# Antibody mutations against a gp53-like tail fiber domain

The target is the C-terminal domain-containing gp53-like putative tail fiber protein from Xenorhabdus.

Target sequence: MNNTASILQNGWWKCGSTGIIHQWGVINRIYDETRVYFPINFPHNCLNVQLTLSGISGGSSDNIVARDITSTGFTYYAHGGEVQSYWFAIGY

Starting Fv, with each chain numbered sequentially: VH: EVQLQQSGAELVRAGSSVKMSCKASGYTSEDSYINWVKQRPGQGLEWIGYIRVDKGSTKYNEKFKGKTTLTVDKSSSTAYMQLRSLTSEDSAVYFCARDEYPPHQGITVYWGQGTTLTVSS VL: DIQMTQTTSSLSASLGDRVTISCRASQDIFFFVNWYQQKPDGTVKLLIYYASNLHSGVPSRFSGSGSGTDYSLTISNLEQEDIATYFCQQHLGGRSTFGGGTKLEIK

Backbone model:
């Protein structure tokens, strides 16, 4: 019945009736690999992570990648000037 | 506590190559990064590049990309920097510096004492 | 590359003074700024990380502040041991750059 949420820059929303969870945040990359932890763990699975490139230092010539996706987080990978991205995750 | 011991001063001829070392002692993490920094006499600090200890992957300042090769020997906890085709512009003190272990990657806490390189003609 | 500018290359102050050293980035660096002290003997130490966090063992008279492109290091109550050159560093994306340094002398 009751949906719940943590409405912050790194936050989440949970559908009370279905158990679907949306989570989101922002990444500022220090090196090529950054482990991102979800604000809350998905009880079962993370189904998808989407990235939107939002900050560039110099040029952007490489892909941004979300990999090693688990119920607790994912790894953001970039090699070039892709220094900031927004992320969105959906799961249950 | 981590201490970084760098190899001794080098006097080398222009046109040659040199390889200097940076050995970690005390507790260290295989997942850390070693950055190298150049400082010419009376000048500021200039970032050369880094190497990731566990994977050997590197990133270079474009200025140094053809000049420098970074390597690491994990078994001895020793990082190496080779400079080639030396000129007088390469005369400087070279520092190695190591990140604090996660979660604080990118915070370069441990600095070596520096290796002085003098290039003669 | 992101350029870091310290417009004051040298600074002279008296014991007990409060000084502020400024650093400007060529673009927003989202607090990814470290401050370092280099003593006359060449020794380099971390003072401040992530713009404002005091590194363990550093005296509380050191503080950092700033946001966006403008950051500063403040040293209150100057002591003789604070004779050094101070560098800011950005480290966003692993491509580090340093400011030109500010040499602090005590008169």
């Amino acid at each position: 019945m009751n949906n719940t949420a943590s409405i912050l820059q790194n936050g989440w929303w949970k559908c009370g009736s279905t158990g679907i969870i949306h989570q989101w945040g922002v990444i500022n990359r220090i090196y090529d690999e950054t482990r991102v932890y979800f604000p809350i763990n998905f009880p079962h699975n993370c189904l998808n992570v989407q990235l939107t490139l939002s900050g560039i230092s110099g040029g952007s010539s490489d892909n941004i990648v979300a990999r090693d996706i688990t119920s607790t987080g994912f790894t953001y990978y970039a090699h070039g000037g892709e220094v900031q991205s927004y992320w969105f995750a959906i799961g249950y | 506590e981590v201490q970084l011991q760098q190899s001794g001063a080098e006097l080398v001829r222009a046109g040659s190559s040199v390889k200097m070392s940076c050995k970690a002692s005390g507790y260290t993490s295989e997942d850390s990064y070693i950055n190298w920094v150049k400082q010419r006499p009376g000048q500021g600090l200039e970032w050369i590049g880094y190497i990731r200890v566990d994977k050997g992957s590197t990133k270079y300042n474009e200025k140094f990309k053809g000049k420098t090769t970074l390597t690491v020997d994990k078994s001895s906890s020793t990082a190496y920097m080779q400079l080639r085709s030396l000129t007088s512009e390469d005369s400087a003190v070279y520092f190695c510096a190591r990140d604090e272990y996660p979660p604080h990657q990118g915070i370069t806490v441990y600095w070596g004492q520096g290796t002085t390189l003098t290039v003669s003609s | 590359d992101i350029q870091m500018t310290q417009t004051t290359s040298s600074l002279s102050a008296s014991l007990g003074d409060r000084v502020t050293i400024s650093c400007r980035a060529s673009q927003d660096i989202f607090f990814f700024v470290n401050w370092y002290q280099q003593k006359p003997d060449g020794t380099v130490k971390l003072l401040i990380y992530y713009a404002s966090n005091l590194h363990s063992g550093v005296p509380s008279r050191f503080s950092g502040s700033g946001s966006g492109t403008d950051y500063s290091l403040t040293i209150s109550n100057l002591e003789q041991e604070d004779i050094a050159t101070y560098f800011c560093q950005q480290h966003l994306g692993g491509r580090s750059t340093f400011g030109g340094g500010t040499k602090l002398e005590i008169k």

Every structure and outcome described here is a computational prediction, and none is measured.

## Light Y50G and light G94I

Light Tyr50, in CDR-L2, grazes the target's Ile30, while light Gly94, in CDR-L3, forms a backbone-to-backbone hydrogen bond with that residue. Mutating both gives a large predicted loss against the starting design, which remains the running best. The variant has no reliable placement on the target. Either the missing ring or the added bulk could be responsible.

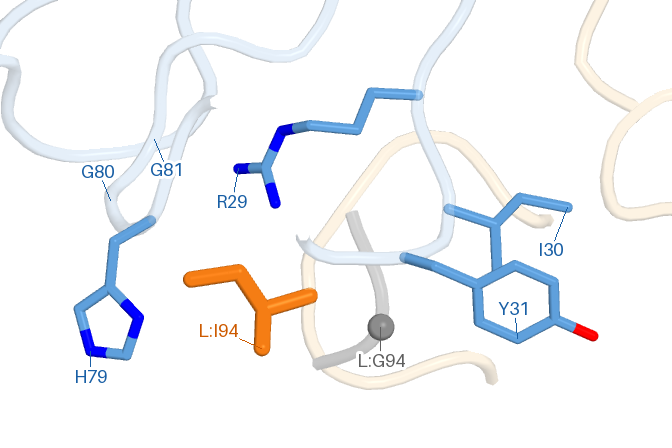
Light G94I near target Arg29, Ile30 and Tyr31, with the old side chain in gray, the new one in orange and target residues in blue. The close-ups each come from a single predicted structure, whose polar contacts are dashed; the description keeps to bonds found in a majority of the models.

## Heavy D99W

Heavy Asp99, in CDR-H3, lies against target Tyr31 and hydrogen-bonds to it. Tryptophan brings a predicted loss, with no dependable binding arrangement. A large indole probably cannot stand in for a short hydrogen-bond acceptor here.

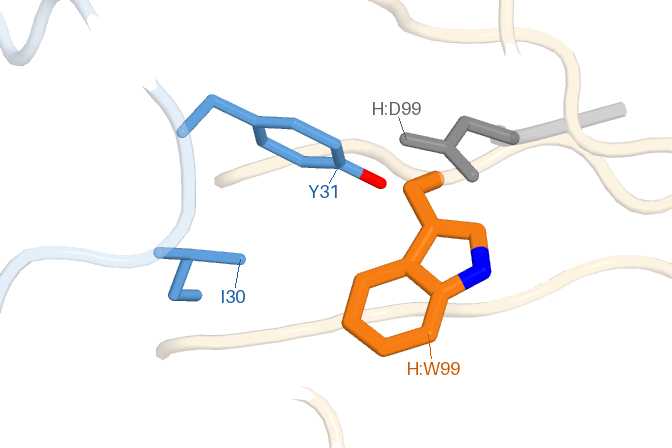
Heavy D99W with target Ile30 and Tyr31.

## Light F30Q and light G94M

Light Phe30, in CDR-L1, rests on target Asn28 and Gln84, and light Gly94 bonds to the backbone of Ile30. The predicted loss from this pair is large, and the complex becomes too uncertain to assign contacts. Neither mutation can be blamed individually.

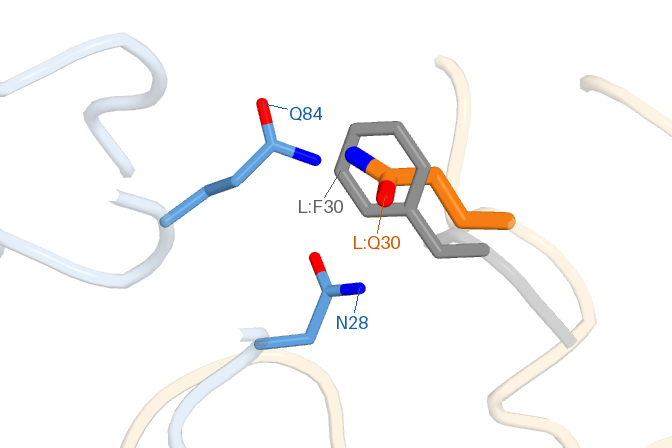
Light F30Q, overlaid on the earlier pose, with target Asn28 and Gln84.

## Light F30L

Here light Phe30 alone changes, trading the ring that meets target Asn28 and Gln84 for leucine. Predicted binding is about the same, and the starting design stays.

The binder shifts, bringing light Leu30 against target Gly55 and Val83. Heavy Tyr101 reaches Ile30 and Tyr31, and light Gln27 bonds to Ser57, while the hydrogen bonds from heavy Lys59 to His79 and light Gly93 to Arg29 disappear. These exchanges seem to balance, suggesting that the ring is dispensable.

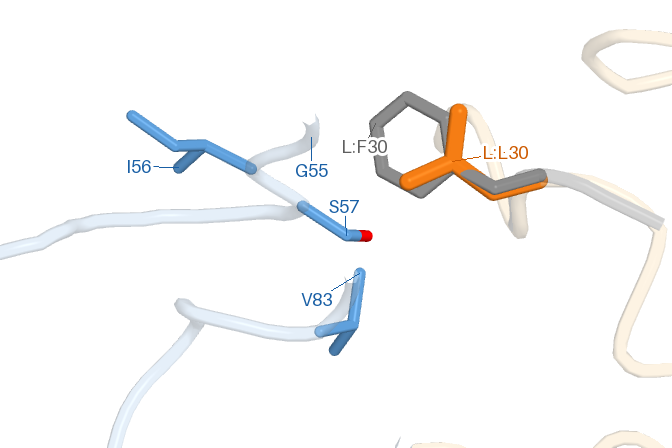
Light F30L with target Gly55, Ser57 and Val83, the old binder overlaid on the new pose.

## Light G94V

Valine puts a branched side chain on light Gly94, the backbone partner of target Ile30. This single mutation produces a large predicted loss and leaves the docking unresolved. The two backbones may approach too closely to admit a side chain, or the loop may need a conformation that favors glycine.

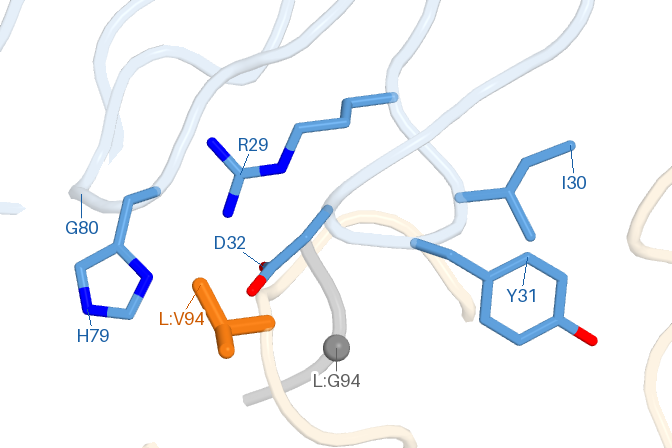
Light G94V with target Arg29, Ile30, Tyr31 and Asp32.

## Heavy N35T

Heavy Asn35, in CDR-H1, hydrogen-bonds to target Tyr31. With threonine the prediction is essentially unchanged, and the mutation is not kept. Heavy Thr35 makes no lasting target contact, while light Gln27 gains a bond to Ser57. The asparagine's bond appears expendable, perhaps because heavy Asp99 also serves Tyr31.

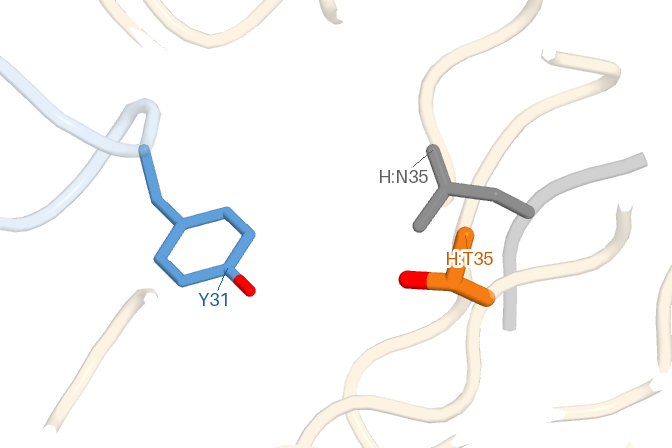
Heavy N35T with target Tyr31.

## Light G94L

Leucine, which branches farther from the backbone than valine, replaces light Gly94 at its bond with target Ile30. The result is a predicted loss, milder than with valine but still without a trustworthy pose. Moving the branch outward apparently does not restore the fit that glycine allows.

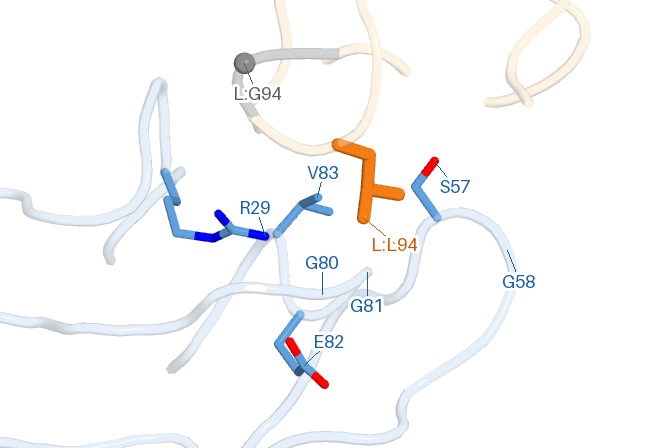
Light G94L, overlaid on the earlier pose, with target Arg29, Ser57, Gly80 and Val83.

## Heavy Y33E and light G94F

Heavy Tyr33, in CDR-H1, lies against target Tyr31, next to the Ile30 that light Gly94 binds. Together the mutations cause a large predicted loss, and no convincing complex emerges. Replacing glycine could suffice, given the single mutations, so the glutamate's own effect is unknown.

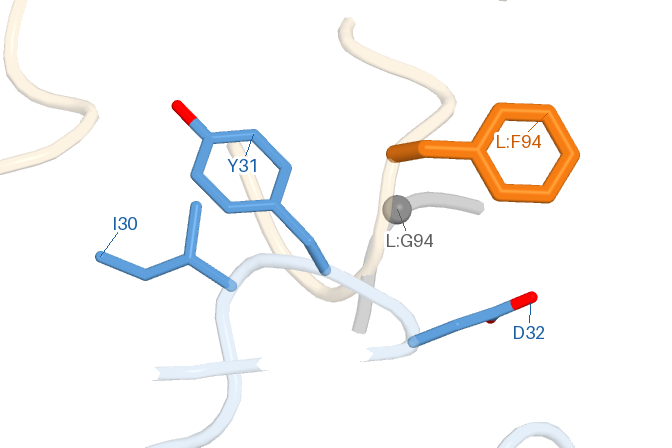
Light G94F with target Ile30, Tyr31 and Asp32.

## Heavy D99I

Isoleucine is close in size to heavy Asp99, but its side chain cannot keep the hydrogen bond to target Tyr31. A predicted loss follows.

Heavy Ile99 only brushes Tyr31, and the binder moves. Heavy Tyr101 meets target Ile30, light Phe30 meets Val83 and light Phe32 meets Arg29, but heavy Lys59 and light Gly93 lose their bonds to His79 and Arg29, respectively. Taken with tryptophan, this suggests that the position needs a compact polar group.

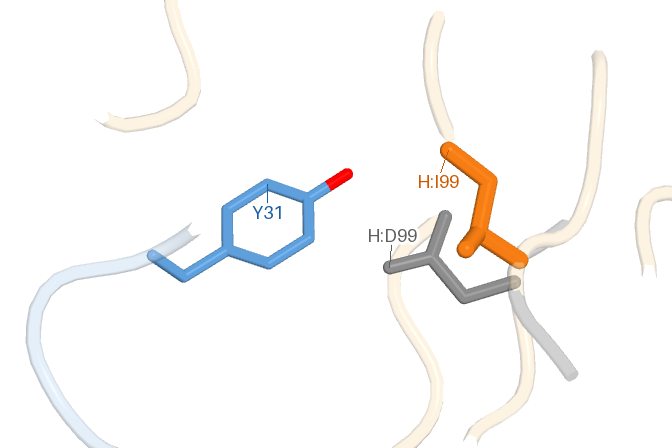
Heavy D99I with target Tyr31, the old binder overlaid on the new pose.

## Heavy K59L

Heavy Lys59, in CDR-H2, forms a salt bridge with target Asp32 and bonds to the His79 backbone, but also sits near the positive Arg29. Leucine yields no clear predicted gain or loss, so the starting design remains the running best.

Heavy Leu59 has only a glancing contact with His79, and Asp32 now pairs with heavy Tyr33 and Arg52. These substitute partners, along with relief of the repulsion, may offset what the lysine provided.

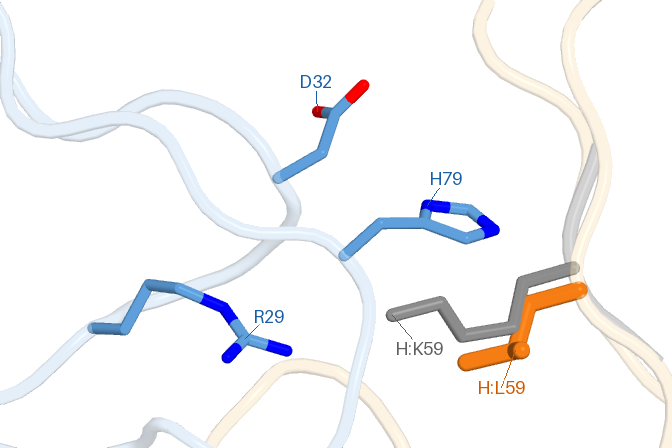
Heavy K59L with target Arg29, Asp32 and His79.

## Heavy Y33F

This mutation removes only the hydroxyl from heavy Tyr33, whose ring meets target Tyr31. The variant shows a predicted loss. Phenylalanine keeps the ring contact, and light His91 even gains packing and a hydrogen bond with Tyr31. The contacts do not explain the loss.

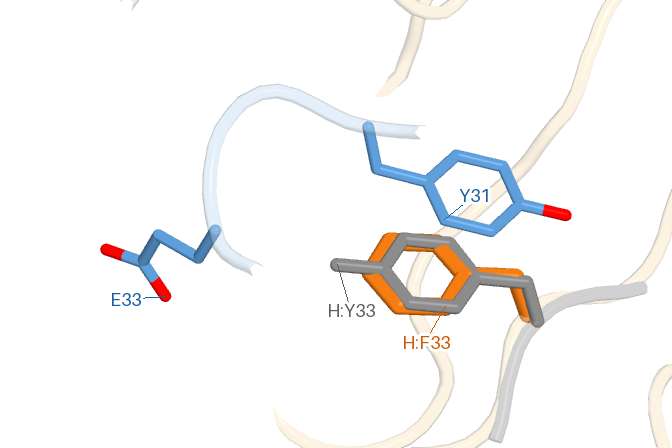
Heavy Y33F with target Tyr31 and Glu33, the old binder overlaid on the new pose.

## Heavy R52F and light G93N

Heavy Arg52, in CDR-H2, forms a salt bridge with target Glu33. Light Gly93, in CDR-L3, bonds through its backbone to those of Arg29 and Ile30. The pair delivers a large predicted gain and becomes the running best, so both mutations are carried forward.

In a shifted pose, heavy Phe52 lies against Glu33 and light Asn93 hydrogen-bonds to Arg29. Heavy Asp31 now contacts target Arg35 and bonds to Tyr37, and heavy Tyr33 bonds to the Glu33 backbone. Heavy Lys59 leaves both His79 and the repulsive Arg29. Broader contact along the target strand from Glu33 to Tyr37 may explain the gain, though credit cannot be divided between the mutations.

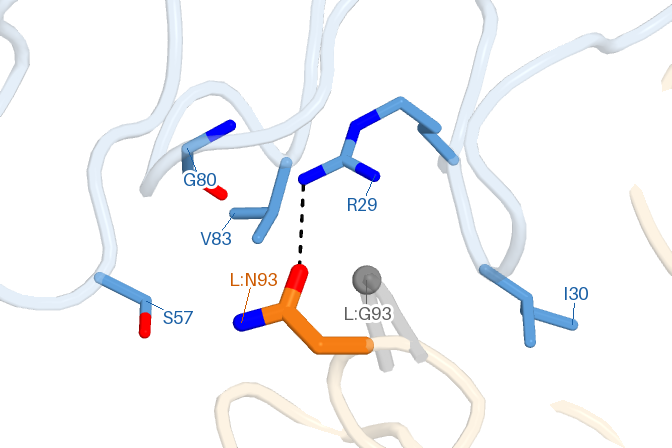
Light G93N with target Arg29, Ile30, Ser57 and Val83.

## Heavy Y50R

Heavy Tyr50, in CDR-H2, is another ring set against target Tyr31. Arginine incurs a large predicted loss relative to the new running best, and the binder finds no settled position. A flexible, charged side chain is probably a poor substitute in this aromatic cluster.

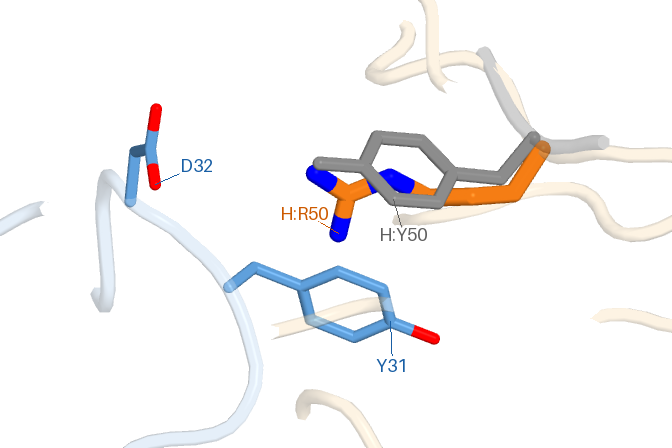
Heavy Y50R, overlaid on the earlier pose, with target Tyr31 and Asp32.

## Heavy D99Y

In the running best, heavy Asp99 touches target Tyr31 only lightly. Changing it to tyrosine leads to a large predicted loss, with no credible pose. Tyrosine can hydrogen-bond, but its hydroxyl sits at the end of a bulky ring, so size and reach probably matter alongside polarity.

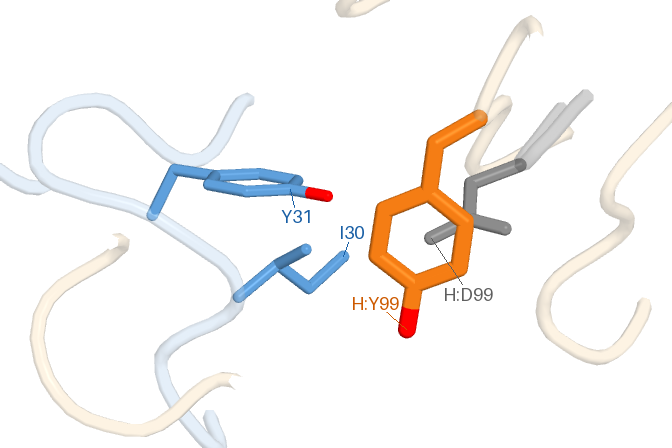
Heavy D99Y with target Ile30 and Tyr31.

## Heavy H104Q

Heavy His104, in CDR-H3, has no persistent contact with the target. Glutamine gives a predicted gain and joins heavy R52F and light G93N in the running best. Heavy Gln104 just reaches target Asn10 and Pro39. Such faint contacts hardly explain the gain, which might instead reflect how the loop sits.

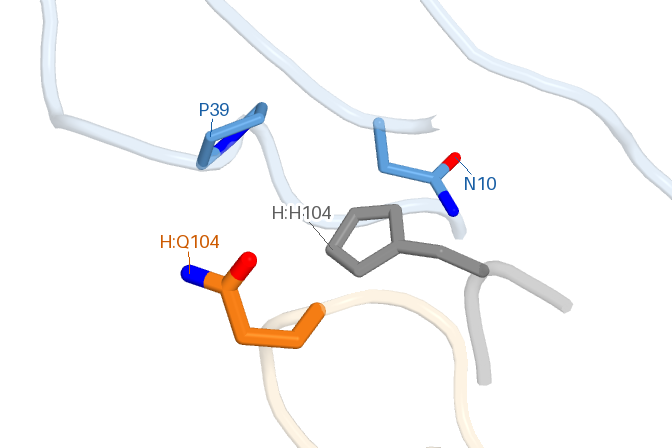
Heavy H104Q with target Asn10 and Pro39, the old binder overlaid on the new pose.

## Heavy Y33H and light H91V

Heavy Tyr33 now both contacts target Tyr31 and bonds to the Glu33 backbone, while light His91, in CDR-L3, rests on Ile30. This variant registers a large predicted loss.

Heavy His33 and light Val91 keep the packing, but the bond to Glu33 is gone and the pose changes. Heavy Tyr101 moves from target Thr34 to Arg35, light Phe32 leaves Arg29, and heavy Lys59 forms a salt bridge with Asp32. Losing the tyrosine hydroxyl may contribute, in keeping with Y33F, but the valine's share is unknown.

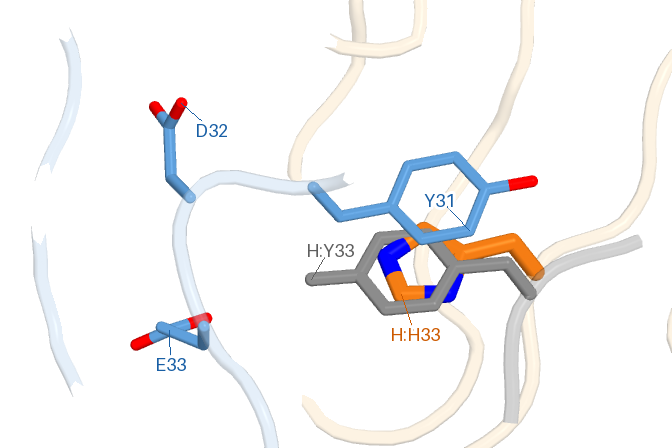
Heavy Y33H with target Tyr31, Asp32 and Glu33.

## Light F30S and light F32I

In CDR-L1 of the running best, Phe30 meets target Ser57, and Phe32 spreads across Asn28, Arg29, Ile30 and Val83. Replacing both rings results in a large predicted loss.

Light Ser30 loses steady contact, and light Ile32 retains only Ile30. As the binder shifts, light Tyr50 loses its bond to Asn28 and heavy Tyr101 leaves Thr34, although heavy Lys59 pairs with Asp32. The smaller side chains probably cover too little of this surface. Leucine's tolerance at light 30 casts suspicion on position 32, but serine is a more drastic change.

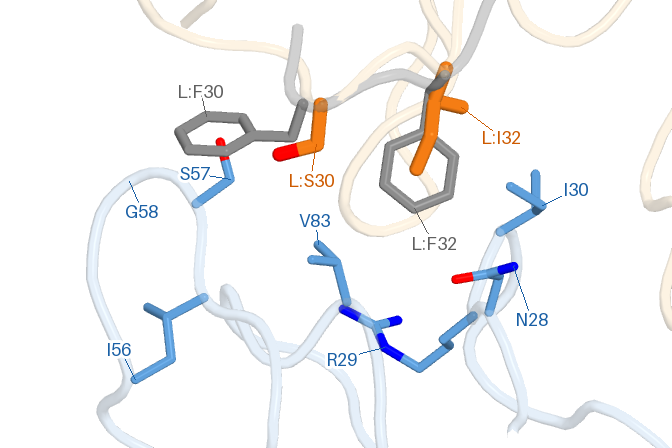
Light F30S and F32I with target Asn28, Arg29, Ile30, Ser57 and Val83.

## Heavy S29T and light G94N

Heavy Ser29, in CDR-H1, skims target Tyr37, and light Gly94 still bonds to the Ile30 backbone. The combination comes out as a large predicted loss, with its placement undetermined. Asparagine at light 94 is the likelier cause, since every variant lacking this glycine fares poorly, though the threonine is untested alone.

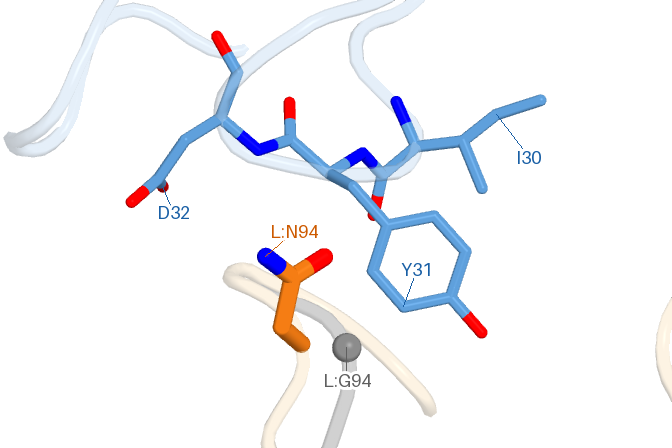
Light G94N with target Ile30, Tyr31 and Asp32.

## The resulting design

The best design overall carries heavy R52F, heavy H104Q and light G93N. It shows a large predicted gain over the start, with a moderately confident modelled interface.

Final sequence: VH: EVQLQQSGAELVRAGSSVKMSCKASGYTSEDSYINWVKQRPGQGLEWIGYIFVDKGSTKYNEKFKGKTTLTVDKSSSTAYMQLRSLTSEDSAVYFCARDEYPPQQGITVYWGQGTTLTVSS VL: DIQMTQTTSSLSASLGDRVTISCRASQDIFFFVNWYQQKPDGTVKLLIYYASNLHSGVPSRFSGSGSGTDYSLTISNLEQEDIATYFCQQHLNGRSTFGGGTKLEIK

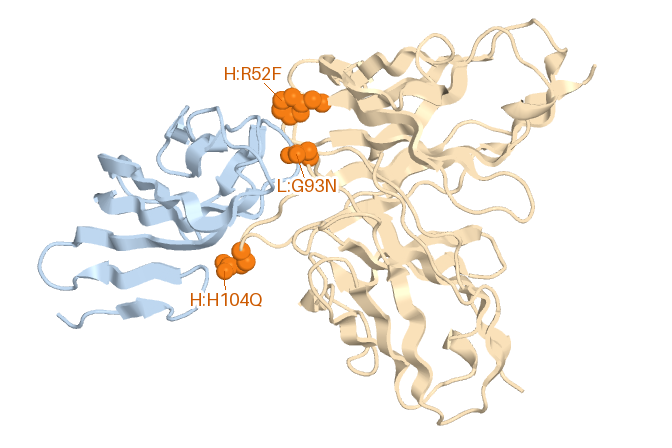
The whole final complex, with the target in pale blue, the binder in pale orange and the mutated side chains as orange spheres.

## What this target wants from a binder

The predictions favor a binder built around the target's loop at Arg29, Ile30 and Tyr31. Heavy Tyr33, Tyr50 and Tyr101 surround Tyr31 with rings, and heavy Asp99 hydrogen-bonds to it in the final model. Tyrosine is preferred at heavy 33 and 50, and a short polar side chain at 99.

On the light chain, the predictions favor glycine at 94 for its backbone pairing with Ile30. Broad coverage of the target's Asn28 to Ile30 and Val83, supplied by light Phe32, also looks useful, with light Tyr50 bonding to Asn28 and Gln84. Heavy Phe52 against Glu33 and light Asn93 bonded to Arg29 are favored as a pair, in a pose where heavy Asp31 reaches Arg35 and Tyr37. Glutamine is favored at heavy 104 for unclear reasons.

Heavy N35T, heavy K59L and light F30L are each tolerated in the starting design. The predictions argue against replacing light Gly94, putting bulky or nonpolar residues at heavy 99, removing the hydroxyl at heavy 33, placing arginine at heavy 50, or shrinking both CDR-L1 rings at light 30 and 32 together.